A tryptophan on a strand, followed directly by two loop aspartates, marks this site on a DUF4326 domain-containing protein from Actinomycetes. The binder is an antibody Fv. All structures and outcomes here are computed predictions, and none comes from an assay.

Target: MTPRQIALDTEPRRLQRRRTKGWRAPASAVYVGRGSRWGNPFMLAPAASQRGGLLDMWAVEYKGRKLGRWDDSAAARADAVDRYSRWIRETGQADLVAQARRELAGRDLMCWCKTTDPCHADVLLRLANGGRA

Starting design: VH: QVQLQQSGPRLVRPSQTLSLTCAISGDSITSSVSILSWIRQSPSRGLEWLGRTIYSFSPYNDYAVSVKSRITVNPDTSRNQFTLQLNSVTPEDTALYYCARSSQDSGDRELDYWGQGTLVTVSS VL: QSALTQPASVSGSPGQSITISCTGTSSNIGYTNLVSWYQQHPDKAPKVLLYDVSERPSGVSSRFSGSKSGNTASLTISGLQAEDQADYHCSSKARDSPYVFGGGTKLTVL

The predicted pose of the binder on its target:
């Protein structure tokens, strides 16, 4: 094992949690998805266009308010992650940020999202591992 | 007032890569989620959506099935612009190419802002 | 082949009403209200005329109206004017694409 290979193996990364029988989370990984304290408070919900009557769009919701509406769930997910990135940098989240830096630094972060999809776990990875807020 | 200005070559040889740039003025692509699209138009096929980048903290790209294996759309936040690259072109890719931006902030899907168009000819 | 079928051309006289059809499938127009119409004058980019079937952006005349039934959307232009002579394109969200377009309709005002 070369020094470069060891360094790559220790870099924290985003993982997809699986439902497959026999799959086990790495012991060092932290779940950051819905239901954890790290979860994204900007959530997706089906929504209607301005005409109404059909749930053919996706909304981003925060504390019961519908914010953005999008023509597919990936676009809505991107918006939710962008909103999370801005939200976590607000002064009201300073304690959460401090906790993330203490508890998540150097650890792989898991969510149900595919690793190719937008996910707030990427925000947490940057924040906890030396990224500026 | 948002304006889109296109640039890029107008003649491309078969098998080469078509590259176009769309520069945006009057708003920043980083101030909110931006939907940045490429559409082309030919007499035989009319308007055809090619792809988009949905720019945010984690950009997401969405491509038409017909070109998915050959297309890349990239934002360039430092220049407030986005690009189209279409690999392995053939004469069937000859068309008038447009960039477009949807309304910001709400994630509205309407193609409200269009570039001036760039007629690209693919021939030997 | 365009995903949505429009007539290649229509014509009308000033002051009359005309209707342009746009026929798709249950995988596009039939399942969504994300249906739009674009007006395109020669050598110009398309301009949004209607969205969400019947909604007009600010600055679009109330002479332009839209409807849909089943798999067919319709654009109606009342009080036809010479300036309405243009190409008209319908668009819809589809299950596998955010935008599919009709082949376009050339409107001639006689």
């Amino acid at each position: 094992m070369t020094p470069r290979q060891i360094a790559l193996d220790t870099e924290p990364r985003r993982l997809q949690r699986r439902r497959t029988k026999g799959w086990r989370a790495p012991a060092s990984a932290v779940y950051v998805g819905r239901g954890s304290r790290w979860g994204n408070p900007f959530m997706l919900a089906p929504a209607a266009s301005q005409r109404g009557g059909l749930l053919d769009m996706w909304a981003v919701e925060y504390k019961g308010r519908k914010l953005g509406r999008w023509d597919d769930s990936a676009a809505a997910r991107a918006d939710a992650v962008d909103r999370y990135s801005r939200w976590i940098r607000e002064t009201g989240q300073a304690d959460l940020v401090a906790q993330a830096r203490r508890e998540l630094a150097g650890r792989d972060l898991m969510c149900w999202c595919k690793t190719t999809d937008p996910c707030h776990a990427d925000v947490l990875l940057r924040l906890a591992n030396g990224g500026r807020a | 007032q948002v304006q889109l200005q296109q640039s890029g070559p107008r003649l491309v040889r078969p098998s080469q890569t078509l590259s176009l740039t769309c520069a945006i003025s009057g708003d920043s692509i980083t101030s909110s989620v931006s939907i940045l699209s490429w559409i082309r138009q030919s007499p035989s096929r009319g308007l055809e959506w090619l792809g988009r980048t949905i720019y945010s903290f984690s950009p997401y790209n969405d491509y038409a099935v017909s070109v998915k294996s050959r297309i890349t759309v990239n934002p360039d936040t430092s220049r407030n612009q986005f690009t189209l690259q279409l690999n392995s072109v053939t004469p069937e890719d000859t068309a008038l190419y447009y960039c477009a931006r949807s309304s910001q902030d709400s994630g509205d899907r309407e193609l409200d802002y269009w570039g001036q168009g760039t007629l690209v000819t693919v021939s030997s | 082949q365009s995903a949505l079928t429009q007539p290649a051309s229509v014509s009308g006289s000033p002051g009359q009403s005309i209707t342009i059809s746009c026929t798709g499938t249950s995988s596009n127009i039939g399942y969504t209200n994300l249906v739009s119409w674009y007006q395109q004058h020669p050598d110009k980019a398309p301009k949004v005329l209607l969205y969400d079937v019947s909604e007009r952006p600010s600055g679009v005349s109330s002479r332009f109206s839209g409807s849909k039934s089943g798999n067919t959307a319709s654009l109606t232009i009342s009080g036809l004017q010479a300036e309405d002579q243009a190409d008209y394109h319908c668009s819809s969200k589809a299950r596998d694409s955010p935008y599919v377009f009709g082949g376009g309709t050339k409107l001639t005002v006689l």

Numbering runs sequentially along each chain, without an antibody scheme. Binder residues are marked heavy or light, and unmarked residues belong to the target. Each candidate is built on the working design, the best so far, and compared with it.

## Candidate 1

The edits are heavy Val33 to Asn and light Glu55 to His. The CDR-H1 valine rests against Trp70, Asp79 and Asp82, while the glutamate grazes Gln50. The variant is predicted to perform far worse than the working design. No reliable pose emerges, but a polar amide may be a poor partner for the tryptophan ring.

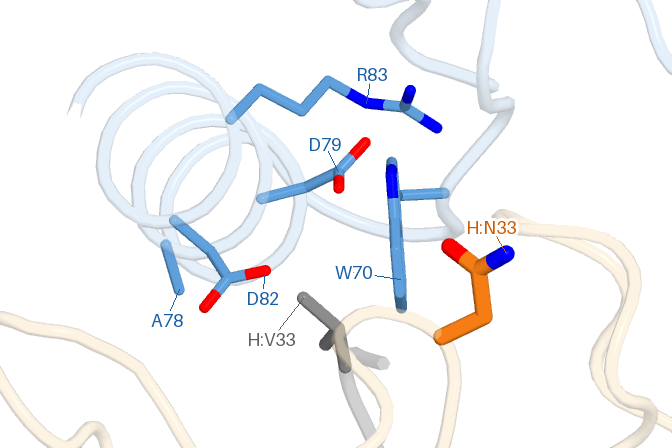
Heavy Val33 to Asn, overlaid on the earlier pose near Trp70, Asp79 and Asp82, with the old side chain gray, the new one orange and target residues blue. Dashes in these pictures mark polar contacts in a single prediction; some don't hold up in repeat predictions, and the text doesn't count them.

## Candidate 2

Light Asn33 to His comes with light Pro98 to Leu. The CDR-L1 asparagine lies against Arg51 and Leu54 and hydrogen-bonds to the Gly52 backbone; the proline skims Asp71. The pair weakens predicted binding. The histidine keeps a backbone bond to Asp56 but otherwise turns to Gln50, possibly a poor trade, even though light Tyr99 gains Asp71.

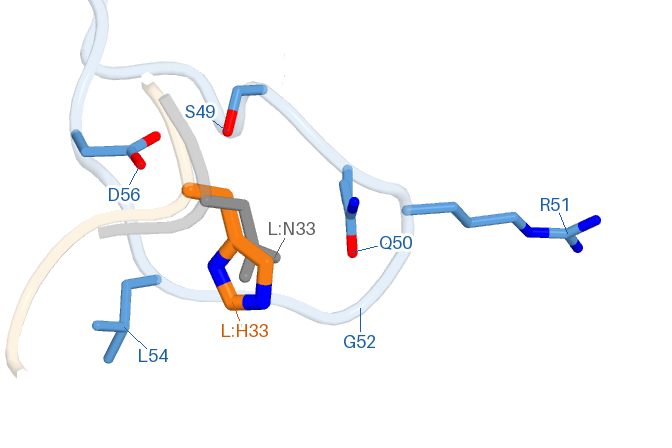
Light Asn33 to His beside Gln50, Arg51, Gly52 and Asp56.

## Candidate 3

Light Thr32 to Asn and light Asn33 to Gly replace neighbours that both hydrogen-bond to Asp56. This binder is expected to engage about as tightly as the working design, which stays. Both new residues make only faint contact, suggesting that those bonds are dispensable.

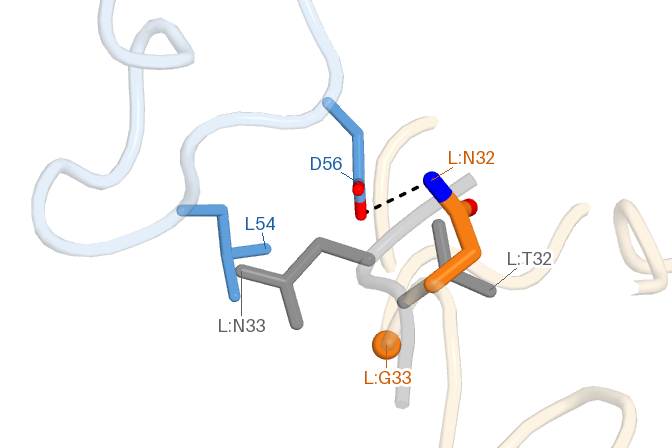
Light Thr32 to Asn and light Asn33 to Gly near Leu54 and Asp56, with the old binder overlaid.

## Candidate 4

Heavy Val33 to Tyr enlarges a partner of Trp70, and heavy Arg52 to His replaces the CDR-H2 residue salt-bridged to Asp71 and Asp72. Predicted performance is far worse, with no dependable pose. Tyrosine may crowd the tryptophan, and a shorter, mostly neutral histidine probably serves the aspartates poorly.

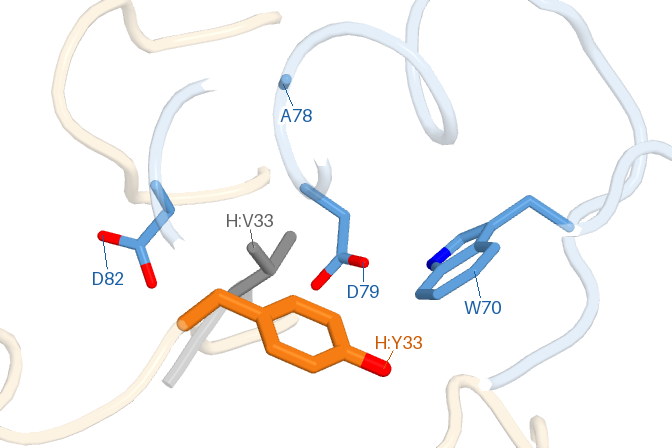
Heavy Val33 to Tyr among Trp70, Ala78, Asp79 and Asp82.

## Candidate 5

Heavy Ser32 to Gly accompanies heavy Phe57 to His. The serine brushes Arg86, while the CDR-H2 phenylalanine covers a helical patch of Val81, Ser85, Asp122, Val123 and Arg126. The edits leave predicted binding about as it is and are not kept. Histidine retains only Val81, so broad coverage of this patch seems unnecessary.

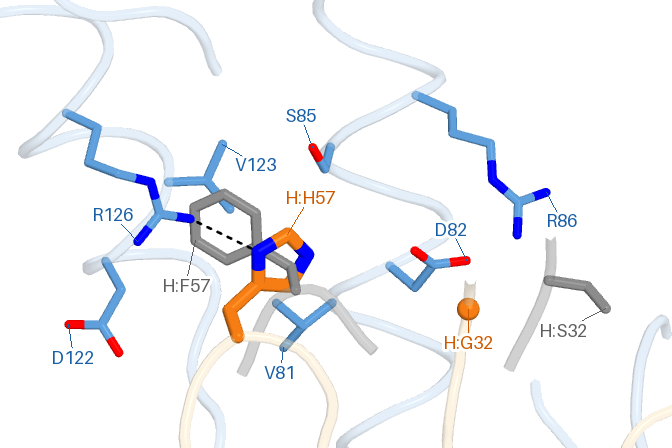
Heavy Ser32 to Gly and heavy Phe57 to His near Val81, Arg86 and Val123.

## Candidate 6

Heavy Ser56 to Val alters a contact with Ala78 and Asp82, and light Leu34 to Pro one with Met57. The binder is modelled to engage far less tightly. It adopts a different pose, with the valine on Leu44 and Trp58 and the proline lacking a stable partner. A branched side chain may fit badly against the helix, or proline may distort CDR-L1.

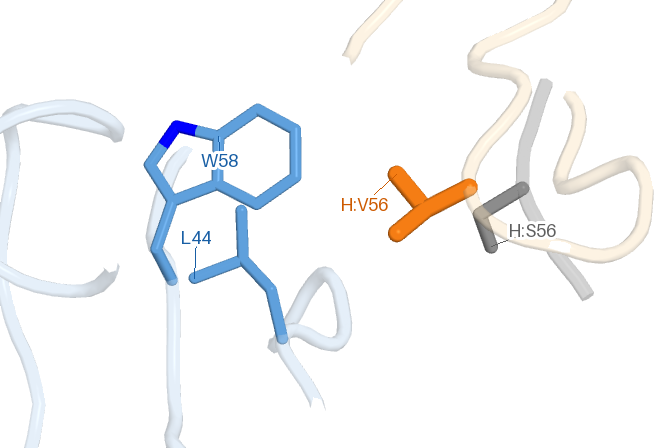
Heavy Ser56 to Val near Leu44 and Trp58, with the old binder overlaid.

## Candidate 7

Heavy Val33 to Met lengthens the side chain on Trp70, and light Leu34 to Val shortens the one on Met57. The variant is predicted to perform worse. The pose changes, placing the methionine on Trp58 and leaving the new valine without lasting contact. Hydrophobicity alone may not be enough beside Trp70.

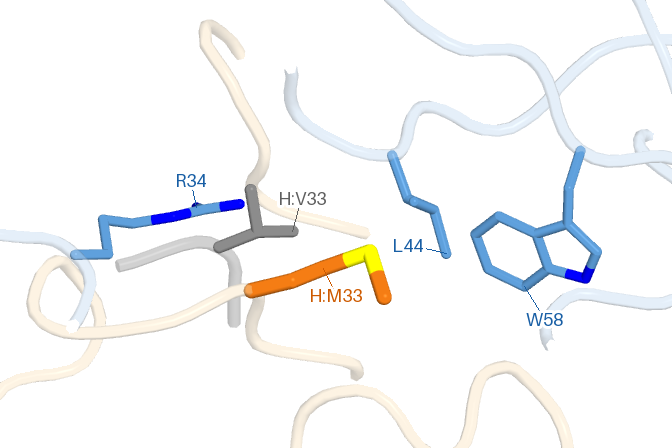
Heavy Val33 to Met near target Arg34, Leu44 and Trp58, with the old binder overlaid.

## Candidate 8

Heavy Ile35 to Leu reshapes another partner of Trp70, while light Leu34 to Tyr replaces the leucine on Met57. Together they greatly weaken computed binding. With no trustworthy pose, altered branching and the bulkier ring both remain possible causes.

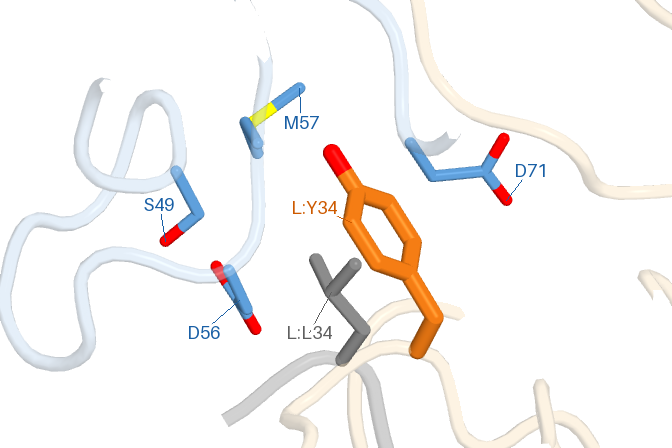
Light Leu34 to Tyr near Asp56, Met57 and Asp71.

## Candidate 9

The edits are heavy Ser32 to Asp, heavy Phe57 to Ser and heavy Ser106 to Val. The old residues respectively graze Arg86, cover the Val81 patch and bond backbone to backbone with Arg69. Predicted engagement is far looser, and the pose is uncertain. Serine may offer Val81 too little nonpolar surface, and the added acid may be repelled by Asp82.

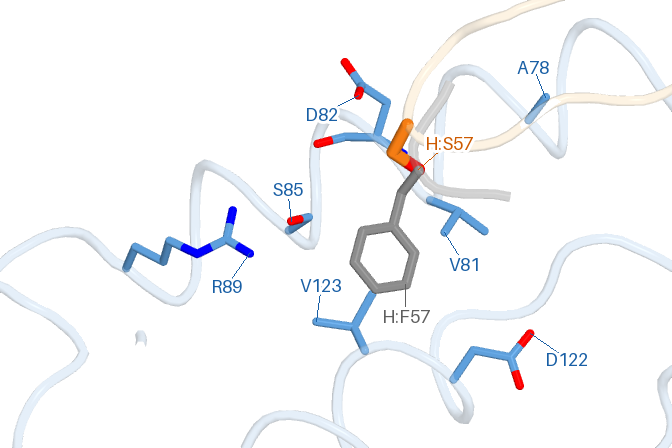
Heavy Phe57 to Ser, overlaid on the earlier pose near Val81, Asp82 and Val123.

## Candidate 10

Heavy Thr30 to Trp joins light Asp52 to Ser. The threonine just reaches Arg86, and the CDR-L2 aspartate hydrogen-bonds to the Gln50 backbone. The variant is predicted to perform better and becomes the working design. The tryptophan finds no consistent partner and the serine only skims the Gln50 loop. The gain may be indirect, since heavy Asp108 now meets Ser49 and bonds to the Gln50 backbone.

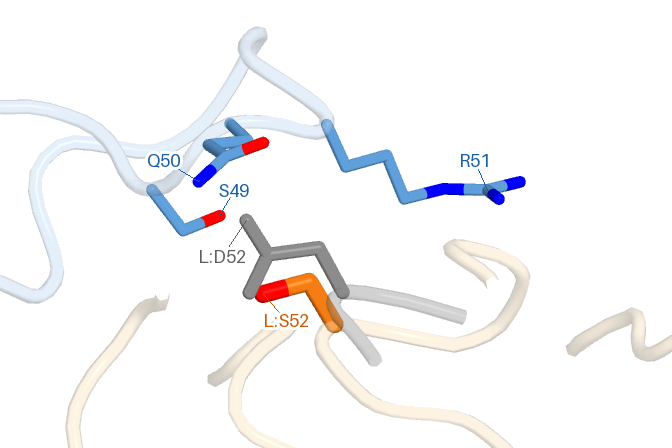
Light Asp52 to Ser beside Ser49, Gln50 and Arg51.

## Candidate 11

Heavy Asp108 to Gly is paired with the reversion light Ser52 to Asp, beside the Gln50 loop. The outgoing CDR-H3 aspartate touches Ser49, Gln50 and Met57 and forms a salt bridge with Arg69. The edits strengthen predicted binding, and both are kept. Light Asp52 reclaims the Gln50 backbone, heavy Gln104 settles on Trp70, and heavy Gly107 bonds backbone to backbone with Asp71. Glycine itself hardly touches the target, but its flexibility may let CDR-H3 fit more closely.

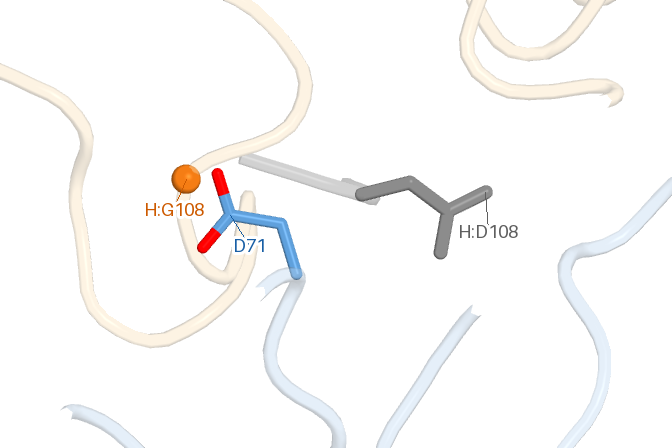
Heavy Asp108 to Gly near Asp71, with the old binder overlaid.

## Candidate 12

Heavy Phe57 to Val comes with light Tyr31 to Arg and light Glu55 to Thr. The phenylalanine covers Val81, Asp122, Val123 and Arg126, the tyrosine brushes Leu54, and the glutamate leans on Gln50. The binder is expected to engage more tightly, and all three edits carry forward.

The valine keeps the nonpolar pair Val81 and Val123, the arginine still only brushes Leu54, and the threonine loses Gln50. Heavy Ser56 gains a hydrogen bond to the Ala78 backbone, and light Asp52 one to Ser49. A compact side chain may seat CDR-H2 better, though no edit is tested alone.

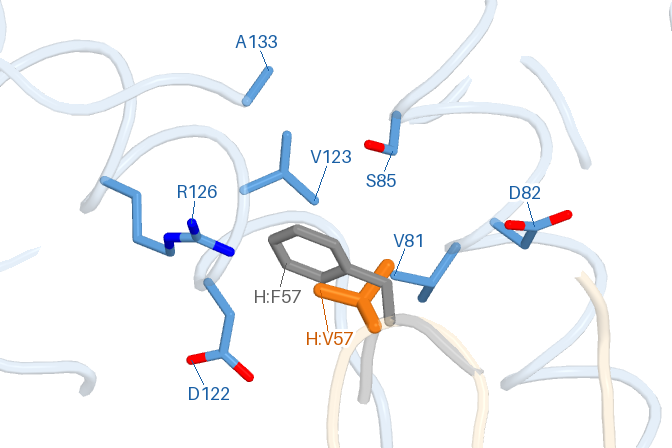
Heavy Phe57 to Val near Val81, Asp122, Val123 and Arg126.

## Candidate 13

Heavy Ser102 to Glu changes a residue with no regular partner, and light Leu34 to Ala trims one now touching Asp56, Met57 and Asp71. Predicted performance is on par with the working design, so neither edit is kept. The glutamate also lacks a partner and the alanine only grazes the aspartates, suggesting that leucine's packing adds little.

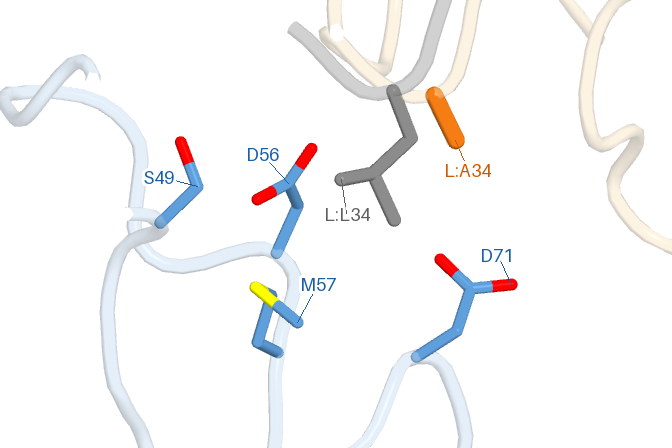
Light Leu34 to Ala near Asp56, Met57 and Asp71.

## Candidate 14

Heavy Val57 to Met replaces the partner of Val81 and Val123, and heavy Ser106 to Ala alters a faint contact with Met57. The pair weakens modelled binding. The new methionine merely skims Asp82, the alanine has no stable contact, and the hydrogen bonds to Ala78 and Ser49 disappear. A long, flexible side chain may sit poorly on the valine patch.

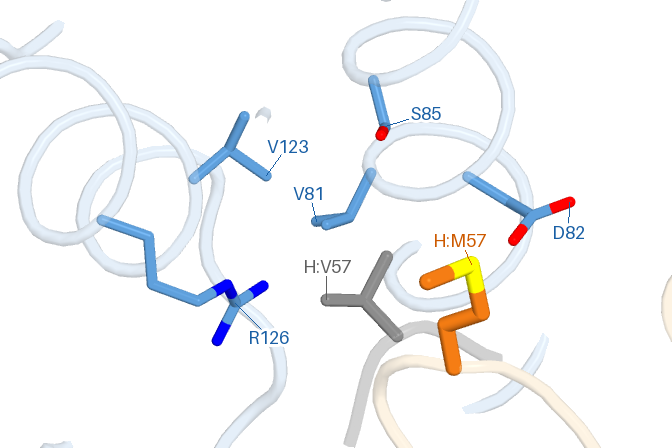
Heavy Val57 to Met near Val81, Asp82 and Val123.

## Candidate 15

Heavy Ser32 to Gly is combined with light Leu34 to Ala. The serine brushes Asp82 and Arg86, and the leucine lies on Asp56, Met57 and Asp71. This binder is predicted to engage more tightly and becomes the working design.

Both new residues touch the target only lightly, but heavy Arg109 gains a salt bridge and a hydrogen bond with Asp56 and rests against Asp71. Alanine may make room for it. Each edit has already appeared in a pairing with no predicted gain, so the benefit seems to depend on context.

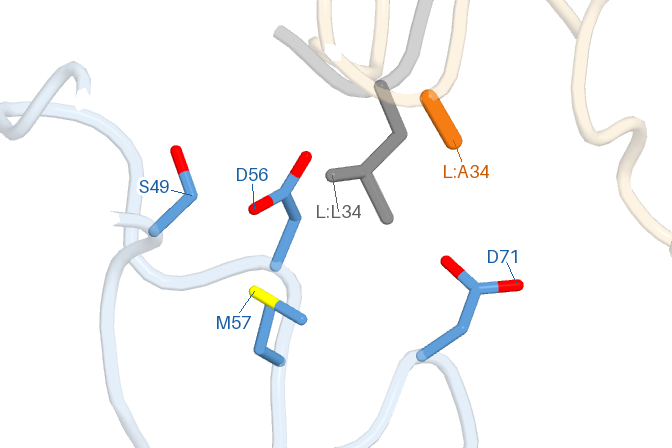
Light Leu34 to Ala beside Ser49, Asp56, Met57 and Asp71.

## Candidate 16

Light Arg31 to Phe and light Ala34 to Tyr add rings to CDR-L1. The arginine grazes Leu54 and Asp56, and the alanine Asp56 and Asp71. The variant is predicted to perform far worse. Neither ring makes firm contact, heavy Arg109 loses its bonds to Asp56, and heavy Gln104 leaves Trp70. Tyrosine may displace CDR-H3, and removing a positive charge near Asp56 could add to the cost.

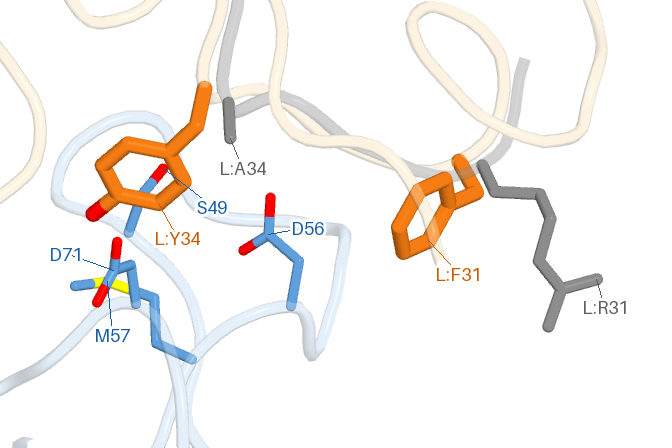
Light Arg31 to Phe and light Ala34 to Tyr near Asp56, Met57 and Asp71.

## What the predictions favor

Candidate 15 is the best overall, with a confidently modelled interface and far better predicted binding than the start. It carries heavy Thr30 to Trp, heavy Ser32 to Gly, heavy Phe57 to Val, heavy Asp108 to Gly, light Tyr31 to Arg, light Leu34 to Ala and light Glu55 to Thr.

Final design: VH: QVQLQQSGPRLVRPSQTLSLTCAISGDSIWSGVSILSWIRQSPSRGLEWLGRTIYSVSPYNDYAVSVKSRITVNPDTSRNQFTLQLNSVTPEDTALYYCARSSQDSGGRELDYWGQGTLVTVSS VL: QSALTQPASVSGSPGQSITISCTGTSSNIGRTNAVSWYQQHPDKAPKVLLYDVSTRPSGVSSRFSGSKSGNTASLTISGLQAEDQADYHCSSKARDSPYVFGGGTKLTVL

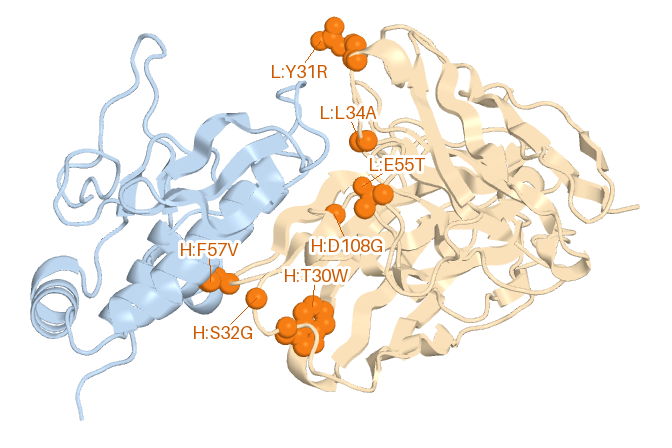
The final complex, with the target pale blue, the binder pale orange and side chains that differ from the start as orange spheres.

Because the edits come in groups, preferences at single positions are inferences. The predictions favor branched aliphatic side chains on Trp70, supplied by heavy Val33 and heavy Ile35, and a compact nonpolar one, heavy Val57, on Val81 and Val123. They favor positive charge toward the acidic loops: heavy Arg52 on Asp72, heavy Arg109 on Asp56 and Asp71, and light Lys93 on Asp71. Short polar residues, including heavy Ser56, heavy Ser58 and light Asp52, add hydrogen bonds, while heavy Gly108 and light Ala34 appear to give CDR-H3 freedom and space.

The predictions argue against polar or larger residues at heavy 33, serine or methionine at heavy 57, tyrosine or proline at light 34, and giving up the positive charges that face the target's aspartates.